# Reading a Nanobody Interface on Acyl-CoA Thioesterase YigI

The target is the medium/long-chain acyl-CoA thioesterase YigI.

Target sequence (possibly one domain of the protein): MVPMHKAQDPHFVERVRASFARQPAMVLIGASMPVVEAGYTEIHLPHKPHITQQHGYIHGGVVGMIADSAAGYAASTLTAHETGVLTVEYKLNLLAPAEGQLLIAEGSVVRYGRTLIVTRAEVLAVKHGKKTLCALMQQTIMAVHGKKEKAPQDPLEERQTWNIRA

Starting nanobody, numbered sequentially along the chain: QVQLQESGGGLVQAGGSLRLSCAVSGITVSTNAMYWYRQAPGKQRELVAIIQTNGNTDYADSAKGRFTISRDNTKNTVYLQMDNLKPEDTAVYYCNAYRRRRDYWGQGTQVTVSS

The predicted pose of the binder on its target:
Amino acid sequence: MVPMHKAQDPHFVERVRASFARQPAMVLIGASMPVVEAGYTEIHLPHKPHITQQHGYIHGGVVGMIADSAAGYAASTLTAHETGVLTVEYKLNLLAPAEGQLLIAEGSVVRYGRTLIVTRAEVLAVKHGKKTLCALMQQTIMAVHGKKEKAPQDPLEERQTWNIRA
Amino acid sequence: QVQLQESGGGLVQAGGSLRLSCAVSGITVSTNAMYWYRQAPGKQRELVAIIQTNGNTDYADSAKGRFTISRDNTKNTVYLQMDNLKPEDTAVYYCNAYRRRRDYWGQGTQVTVSS
């Protein structure tokens, strides 16, 4: 079960959803993020031919994209308004083929520290309405105090502020 | 509590049309991905159509060009317009959402396409 966490920013849902909506990579692959809660997110990705590998499964890199974003946004839900997040590292284990009509990435905060935030993502492959765990990620995120996410006036400026984070 | 209730099924001749409705309460259709599945007798349940939170849609190959998923955010309702129906479309159709590690299913509505 996801631990109960308390958000520092009362407007975190709007902030996280706006950030997700601005991410062109998520638009490109056709992902949505229907759940945004304190310390927990879900990203849903329908199967599409243009994101598959040579055998028709969703490409492991795309699986990694939604796992990384779900875990990263889960951390972002807990930060203060002026605190950004930067991805330090993650490990992705591909446990089973990403087969089916839909993937669901479930991101959660394992430990929220002042400097380091440890997160996890689990990716479920949905086939015939049945869900199978196909990937697991553990991610380390650094809290960067005194910075905040802003709507980009210059896309290059926005990229620089999150170059290391998910 | 989340509730999904399908309606609009029935008996129709091959080549005909039906529009299914899924009335949703407890979650908002504009902020959730919404799904239509179907299950024919003796077959596994299959995903038919998806409408994402941003409005993007996707369809199973068997439904492309004939079925259209849509939503009405003011009525909190999802629709499946089914045109040019074939006997192989005979199935119980289910509305579905997945949220917070829980599946939500409606009771299903029977669609029967006679030849």

Every structure below, and every rise, fall or standstill in binding, is calculated, not measured in a laboratory.

## Arg99→Gln

The starting nanobody is the first working design. Its Arg99, in CDR3, packs against target Val35. Glutamine is polar too, but shorter and uncharged. How does this candidate compare?

Prediction: It ranks lower, so Arg99 stays. Gln99 only grazes target Val35 and Glu42, and the neighbouring binder residue Tyr98 loses its packing on Glu42. A likely reason is that glutamine, smaller and without charge, fills this spot less well than arginine.

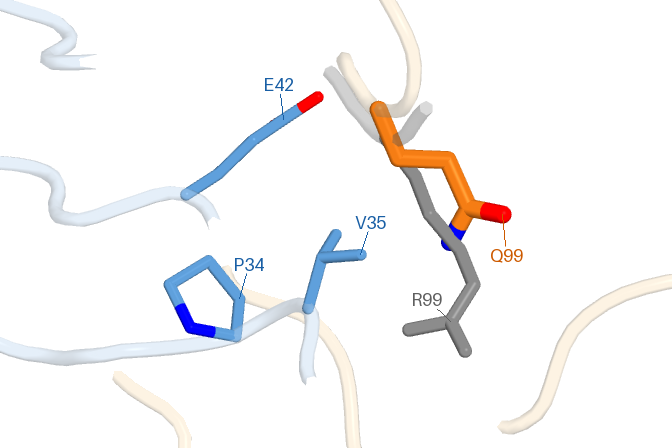
Close-up of Arg99→Gln, with the old side chain in gray, the new one in orange and target residues Pro34, Val35 and Glu42 in blue. The close-ups each come from a single predicted structure, whose polar contacts are dashed; some don't hold up in repeat predictions, and the text doesn't count them.

## Arg101→Trp

Binder Arg101, also in CDR3, forms a salt bridge with target Glu106 and packs on it, while its backbone hydrogen-bonds to target Glu42. What does a large aromatic side chain do here?

Prediction: The candidate is a much poorer predicted binder, and the working design is unchanged. The model finds no pose it can trust, so Trp101 has no contacts worth reading. The loss fits simple charge chemistry: tryptophan has no positive charge to offer Glu106.

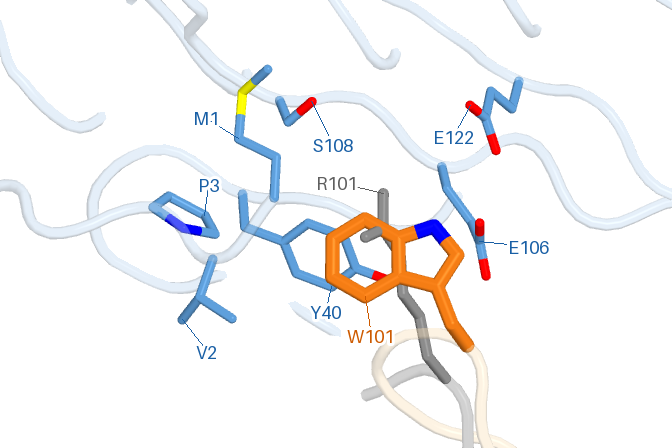
Close-up of Arg101→Trp, with target residues Met1, Val2, Pro3, Tyr40, Glu106, Ser108 and Glu122 drawn.

## Thr57→Tyr

Thr57 lies in CDR2 of the binder and has no steady contact with the target. Could a much bigger, aromatic side chain find one?

Prediction: Predicted binding is essentially unchanged, and the substitution is not carried forward. Tyr57 makes no steady target contact either. Position 57 probably sits too far from the target for a change of side chain to matter much.

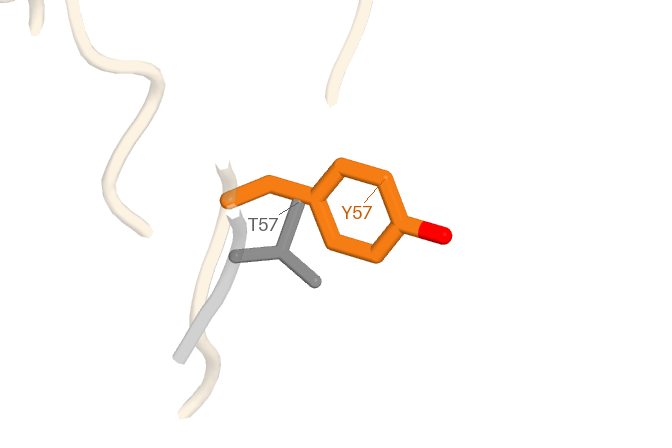
Close-up of Thr57→Tyr, where no target residue is close enough to be drawn.

## Thr31→Asn / Arg101→Lys

Two substitutions arrive together. Thr31, in CDR1, lightly touches target Pro34. Arg101 has the contacts described earlier: a salt bridge to and packing on target Glu106, and a backbone hydrogen bond to Glu42. Lysine keeps the positive charge of arginine in a different shape. Does the pair help or hurt?

Prediction: This candidate ranks higher, and the working design now carries Asn31 and Lys101. Asn31 grazes target Arg17 as well as Pro34. Lys101 keeps the backbone bond to Glu42 and the packing on Glu106, although the salt bridge is absent from this model. Keeping a positive charge near Glu106 may explain why lysine is tolerated, but the contacts do not account for the gain, nor show which substitution brings it.

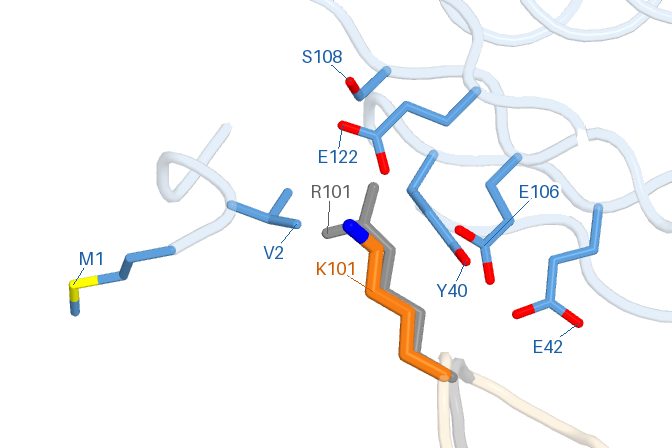
Close-up of Arg101→Lys, with target residues Met1, Val2, Tyr40, Glu42, Glu106, Ser108 and Glu122 drawn.

## Tyr98→Glu

Tyr98, in CDR3, is among the binder's most connected residues. It packs on target Glu42, His44, Ile104 and Lys131, and hydrogen-bonds to Glu106. Glutamate would put a negative charge among these neighbours. Which way does the ranking move?

Prediction: The candidate is much less likely to bind, by the model, and Tyr98 stays. No trustworthy pose emerges. Glutamate gives up the aromatic ring and brings a negative charge close to two target glutamates, which would be expected to repel it.

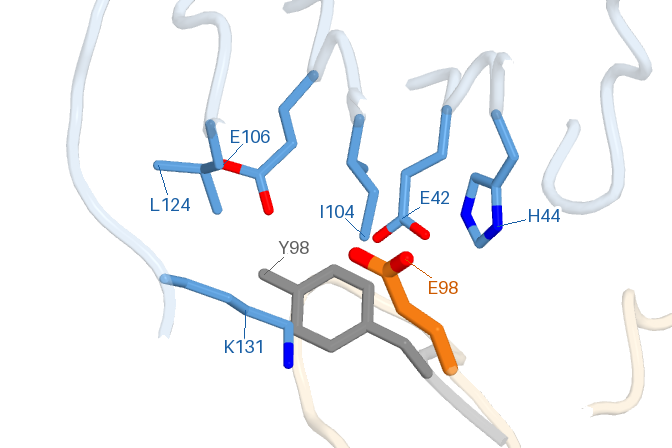
Close-up of Tyr98→Glu, the variant laid onto the earlier design's pose, with target residues Glu42, His44, Ile104, Glu106, Leu124 and Lys131 drawn.

## Tyr98→Arg

The same tyrosine, with the same contacts, can also be replaced by a positively charged residue. With target Glu42 and Glu106 nearby, but Lys131 too, is arginine a good match?

Prediction: It ranks far lower, and the working design keeps Tyr98. Arg98 does form salt bridges with target Glu42 and Glu106, and it still packs on His44, Ile104 and Lys131, but its charge sits near the like charge of Lys131. Elsewhere, binder Tyr37, Gln52 and Arg99 lose packing on target Gly129, Pro46 and Val35, while Ala33 gains packing on Pro34 and Leu47 a backbone hydrogen bond to Gln101. Since neither charge succeeds at position 98, the neutral aromatic ring is probably what matters.

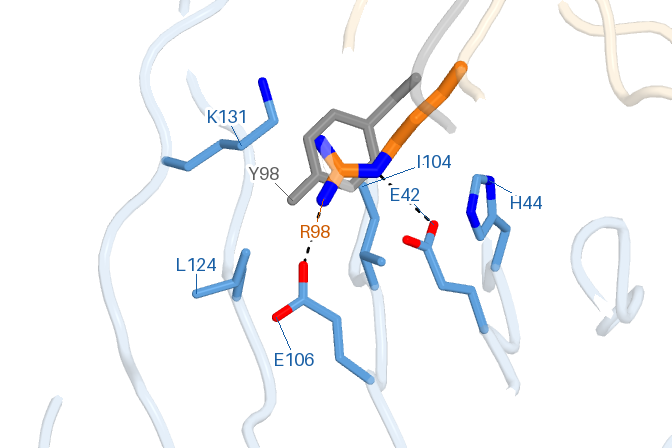
Close-up of Tyr98→Arg, with target residues Glu42, His44, Ile104, Glu106, Leu124 and Lys131 drawn.

## Asp58→Gln

Asp58, in CDR2, brushes target Pro46, His47 and Lys48 without a firm contact. What changes when the acid becomes a longer, neutral amide?

Prediction: The candidate is expected to be a stronger binder, and Gln58 joins the working design. Its side chain now hydrogen-bonds to the backbone of target His47. The extra length of glutamine is a plausible reason: it turns a loose contact into a defined one.

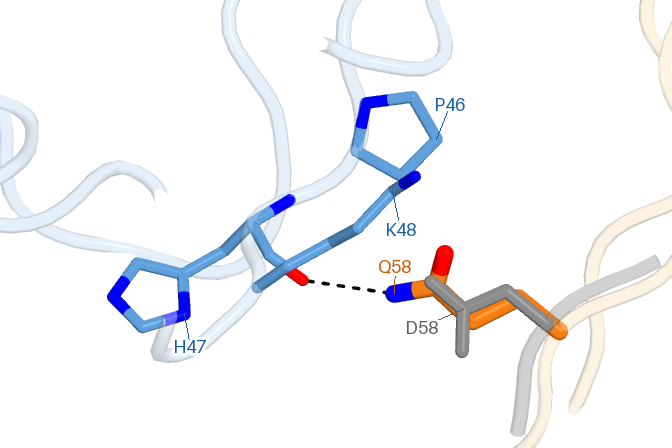
Close-up of Asp58→Gln, with target residues Pro46, His47 and Lys48 drawn.

## Gln52→Met

Gln52, in CDR2, packs on target Ser32 and Pro46, and its side chain hydrogen-bonds to the backbone of Gly30. Methionine is similar in length but largely nonpolar. Is packing enough?

Prediction: Predicted binding is reduced, and Gln52 is kept. Met52 still packs on both Ser32 and Pro46, but the hydrogen bond to Gly30 is gone. That lost polar contact is the likeliest cause, since the packing survives.

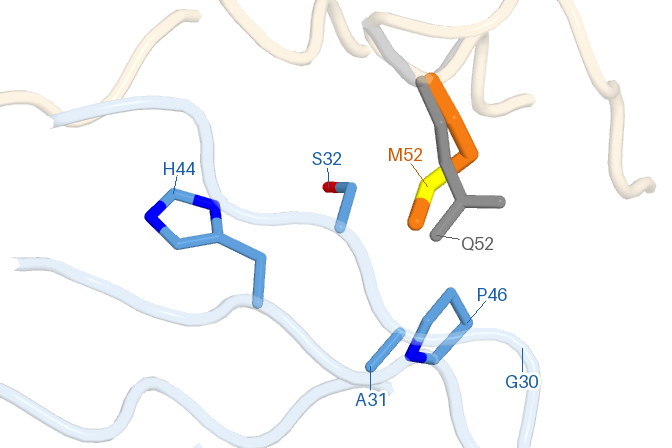
Close-up of Gln52→Met, with target residues Gly30, Ala31, Ser32, His44 and Pro46 drawn.

## Tyr35→Trp / Arg100→Pro

Tyr35, in CDR1, hydrogen-bonds to target His44 and packs on Leu102. Arg100, in CDR3, packs on target Glu37 and Tyr40, forms a salt bridge with Glu37, and makes a backbone hydrogen bond to Glu42. What happens when both are replaced?

Prediction: The candidate is a poorer predicted binder, and neither substitution is carried forward. The whole pose shifts. Trp35 packs on target Gln101, Leu102 and Val126; Pro100 packs on Glu42, Ile104, Glu106 and Leu124, with a backbone hydrogen bond to Lys131. Framework contacts from binder Gln44 and Arg45 to target His128 disappear. Proline cannot replace arginine's charge opposite Glu37, which may contribute, but the two effects cannot be separated.

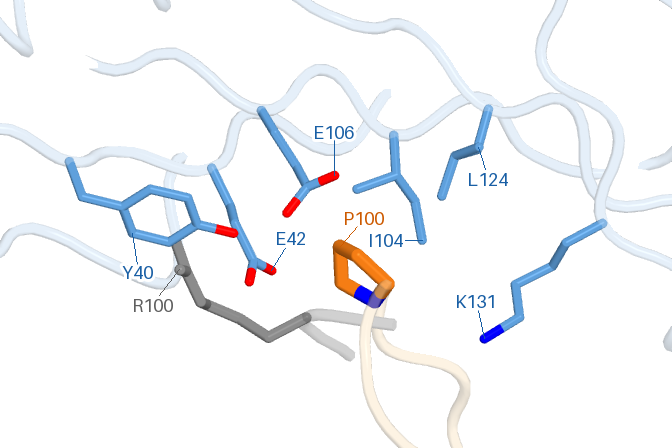
Close-up of Arg100→Pro, the old binder laid onto the new pose, with target residues Tyr40, Glu42, Ile104, Glu106, Leu124 and Lys131 drawn.

## Arg99→Phe / Arg100→Tyr

In the working design, Arg99 packs on target Val35, and both Arg99 and Arg100 form salt bridges with Glu37. Arg100 also packs on Glu37 and Tyr40 and has its backbone hydrogen bond to Glu42. Can two aromatic rings take over from two positive charges?

Prediction: This candidate ranks far lower, and both arginines remain. Phe99 still packs on Val35, and Tyr100 keeps the packing and the backbone bond, but both salt bridges to Glu37 are lost. Lys101 also loses its salt bridges to target Glu106 and Glu122, and binder Trp105 its packing on Gly129. Removing two positive charges from an acidic patch is the probable problem, though the share of each is unknown.

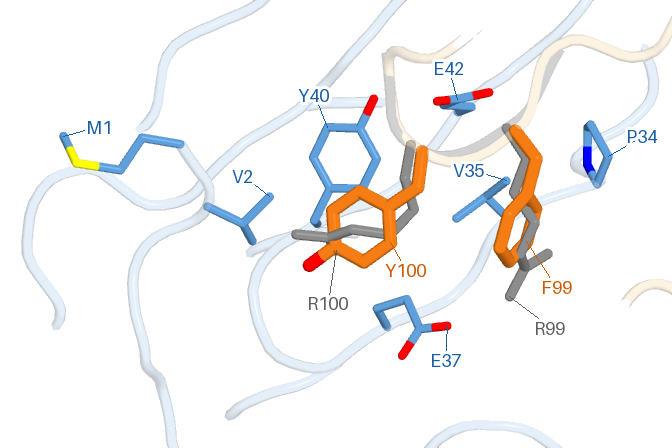
Close-up of Arg99→Phe and Arg100→Tyr, with target residues Met1, Val2, Pro34, Val35, Glu37, Tyr40 and Glu42 drawn.

## Gln58→Asp / Lys101→Arg

Both substitutions bring back residues from the starting design. Gln58 hydrogen-bonds to the backbone of target His47. Lys101 packs on target Tyr40 and Glu106, forms salt bridges with Glu106 and Glu122, and hydrogen-bonds through its backbone to Glu42. Does going back matter?

Prediction: The candidate is less likely to bind, by the model, so Gln58 and Lys101 stay. Asp58 merely brushes Pro46, His47 and Lys48. Arg101 keeps most of the lysine's contacts and adds packing on Val2, but loses the bridge to Glu122. The two missing polar contacts are a reasonable explanation, with their shares unresolved.

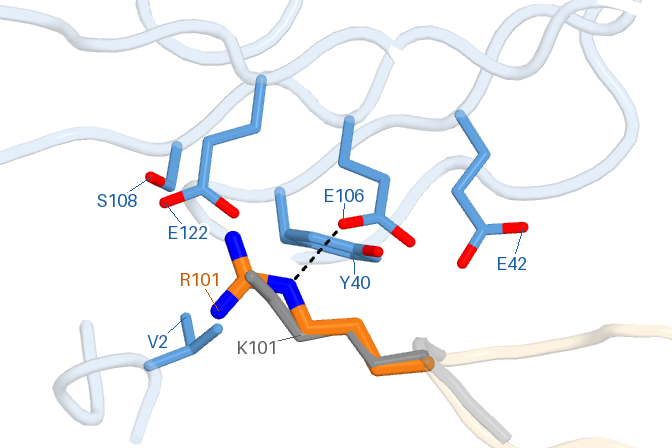
Close-up of Lys101→Arg, with target residues Val2, Tyr40, Glu42, Glu106, Ser108 and Glu122 drawn.

## Arg100→Phe / Asp103→Arg

Arg100 holds the contacts with target Glu37, Tyr40 and Glu42 described above. Asp103, near the end of CDR3, forms a salt bridge with target Lys131. What if the first loses its charge and the second reverses it?

Prediction: It is expected to be a much weaker binder, and the working design stands. The model offers no reliable pose. Charge suggests why: phenylalanine cannot pair with Glu37, and an arginine at 103 would face Lys131 with a like charge. The pair does not reveal which matters more.

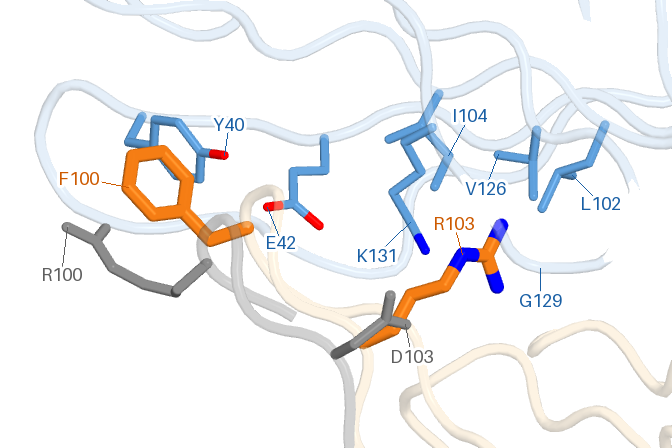
Close-up of Arg100→Phe and Asp103→Arg, the variant laid onto the earlier design's pose, with target residues Tyr40, Glu42, Leu102, Ile104, Val126, Gly129 and Lys131 drawn.

## Tyr35→Lys

Here Tyr35 changes alone. It hydrogen-bonds to target His44 and packs on Leu102. Can a long, flexible, charged side chain do the same work?

Prediction: Predicted binding is reduced, and Tyr35 remains. Lys35 still packs on Leu102 but loses the hydrogen bond to His44, and Lys101 elsewhere loses its salt bridge to Glu106. Tyrosine probably suits the site because it combines a ring with a polar group.

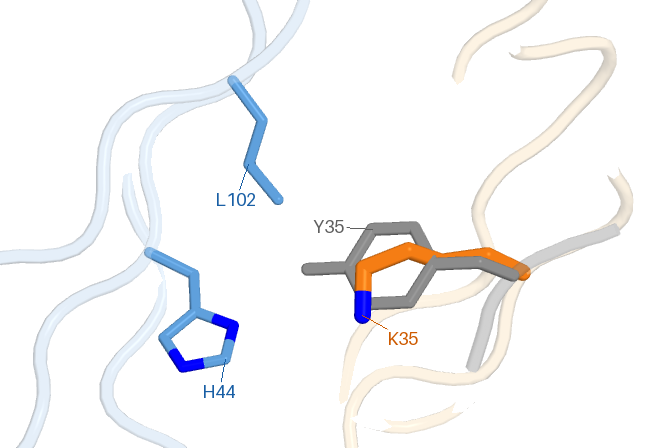
Close-up of Tyr35→Lys, with target residues His44 and Leu102 drawn.

## Asn32→Ser

Asn32, in CDR1, only grazes target Pro34. Serine is smaller and still polar. Does so light a contact leave room for any effect?

Prediction: The candidate ranks far higher, and Ser32 enters the working design. Yet Ser32 touches Pro34 as lightly as asparagine did. Elsewhere, Gln58 gains packing on target Lys48, while Arg99 loses its salt bridge to Glu37 and lies near the like charge of Arg17. These contacts do not explain so large a gain.

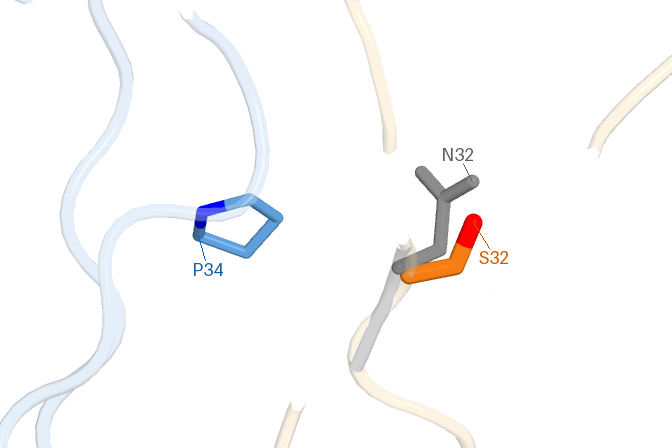
Close-up of Asn32→Ser, with target residue Pro34 drawn.

## Asp103→Gly

Asp103 forms its salt bridge with target Lys131. Glycine removes the side chain altogether. How much rests on this one residue?

Prediction: The candidate is a far poorer predicted binder, and Asp103 is retained. Gly103 barely meets Lys131. Binder Tyr98 and Ala33 also lose packing on target His44, and Gln52 on Pro46, even though Arg99 regains its salt bridge to Glu37. Losing the negative charge opposite Lys131 is the likely root.

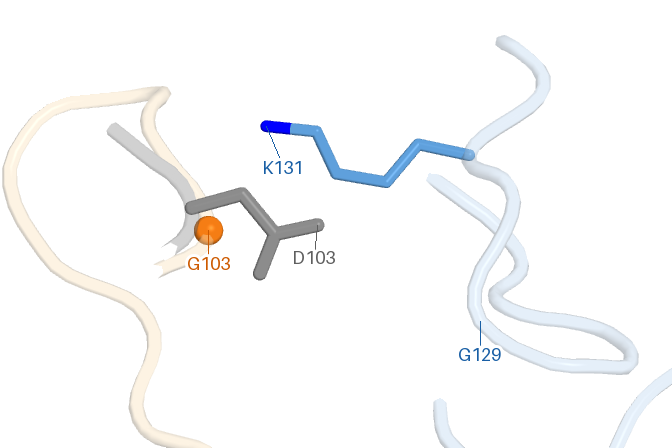
Close-up of Asp103→Gly, with target residues Gly129 and Lys131 drawn.

## Asp103→Asn

Asparagine is nearly the same size as aspartate and still polar, but neutral. With the same salt bridge to target Lys131 at stake, is shape enough?

Prediction: It ranks far lower, and the working design keeps Asp103. Asn103 makes only slight contact with target Gly129 and Lys131; Ala33 loses its packing on His44, and Lys101 its salt bridge to Glu106. Because size hardly changes, the negative charge itself appears to be what counts.

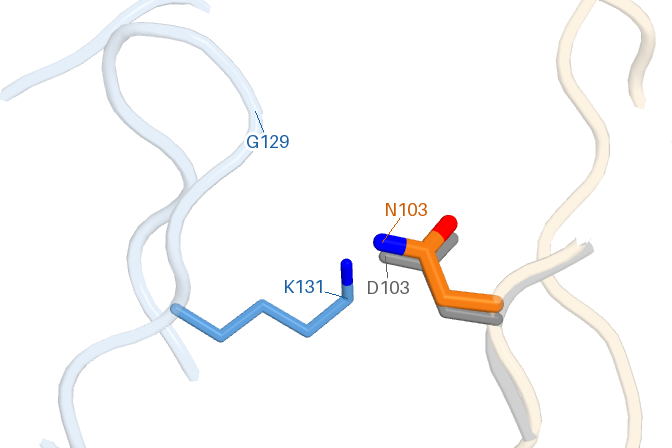
Close-up of Asp103→Asn, with target residues Gly129 and Lys131 drawn.

## Asn31→Met / Thr53→Gln

Asn31, in CDR1, grazes target Arg17 and Pro34. Thr53, in CDR2, packs on Pro34. Both substitutions bring longer side chains. Do they gain any ground?

Prediction: Predicted binding stays about the same, and neither substitution is adopted. Met31 grazes the same two target residues, and Gln53 still packs on Pro34. With contacts so little altered, a level result is unsurprising, though opposing small effects could be hidden in the pair.

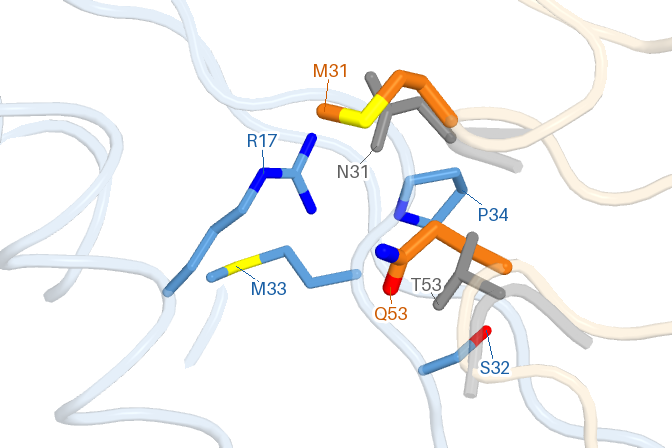
Close-up of Asn31→Met and Thr53→Gln, with target residues Arg17, Ser32, Met33 and Pro34 drawn.

## The best design

The overall best design carries Thr31→Asn, Asn32→Ser, Asp58→Gln and Arg101→Lys, and it ranks far above the starting nanobody.

Best design sequence: QVQLQESGGGLVQAGGSLRLSCAVSGITVSNSAMYWYRQAPGKQRELVAIIQTNGNTQYADSAKGRFTISRDNTKNTVYLQMDNLKPEDTAVYYCNAYRRKRDYWGQGTQVTVSS

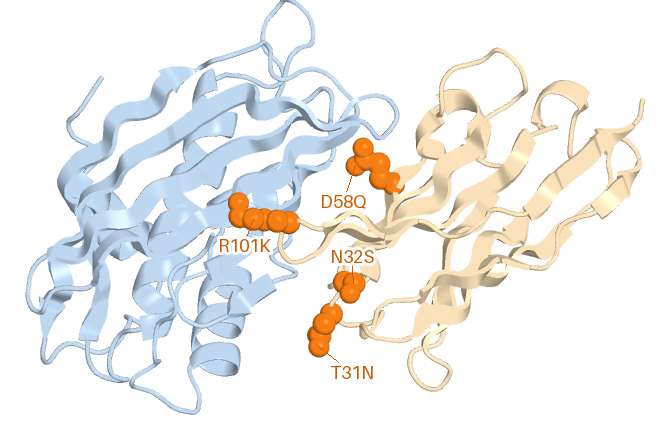
The whole final complex, with the target in pale blue, the binder in pale orange and the side chains that differ from the start as orange spheres.

## What this target wants from a binder

The predictions favor a CDR3 whose charges match the target's. Position 103 needs a negative charge facing target Lys131: both neutral replacements tested alone fall far behind. Position 101 wants a positive charge near Glu106 and Glu122. Tryptophan fails there, and lysine looks preferable to arginine, although those two were only compared alongside other changes. Positions 99 and 100 also favor arginine, near Val35 and Glu37 respectively. The case for 99 includes a substitution tested alone; that for 100 rests entirely on pairs.

Between these charges, position 98 calls for tyrosine, a neutral ring with a polar group among Glu42, His44, Ile104, Glu106 and Lys131. Either charge is strongly disfavored. Position 35 also favors tyrosine, which reaches His44 and Leu102.

In CDR2, glutamine suits positions 52 and 58, where its side chain can hydrogen-bond to the target backbone at Gly30 and His47. Serine at 32 is strongly favored for reasons the contacts do not show. Positions 31, 53 and 57 seem more forgiving.

What to avoid, then, is neutralizing or reversing a paired charge, placing a charge at 98, or giving up a side-chain hydrogen bond for packing alone. A new salt bridge is no guarantee either: arginine at 98 makes two and still ranks far lower.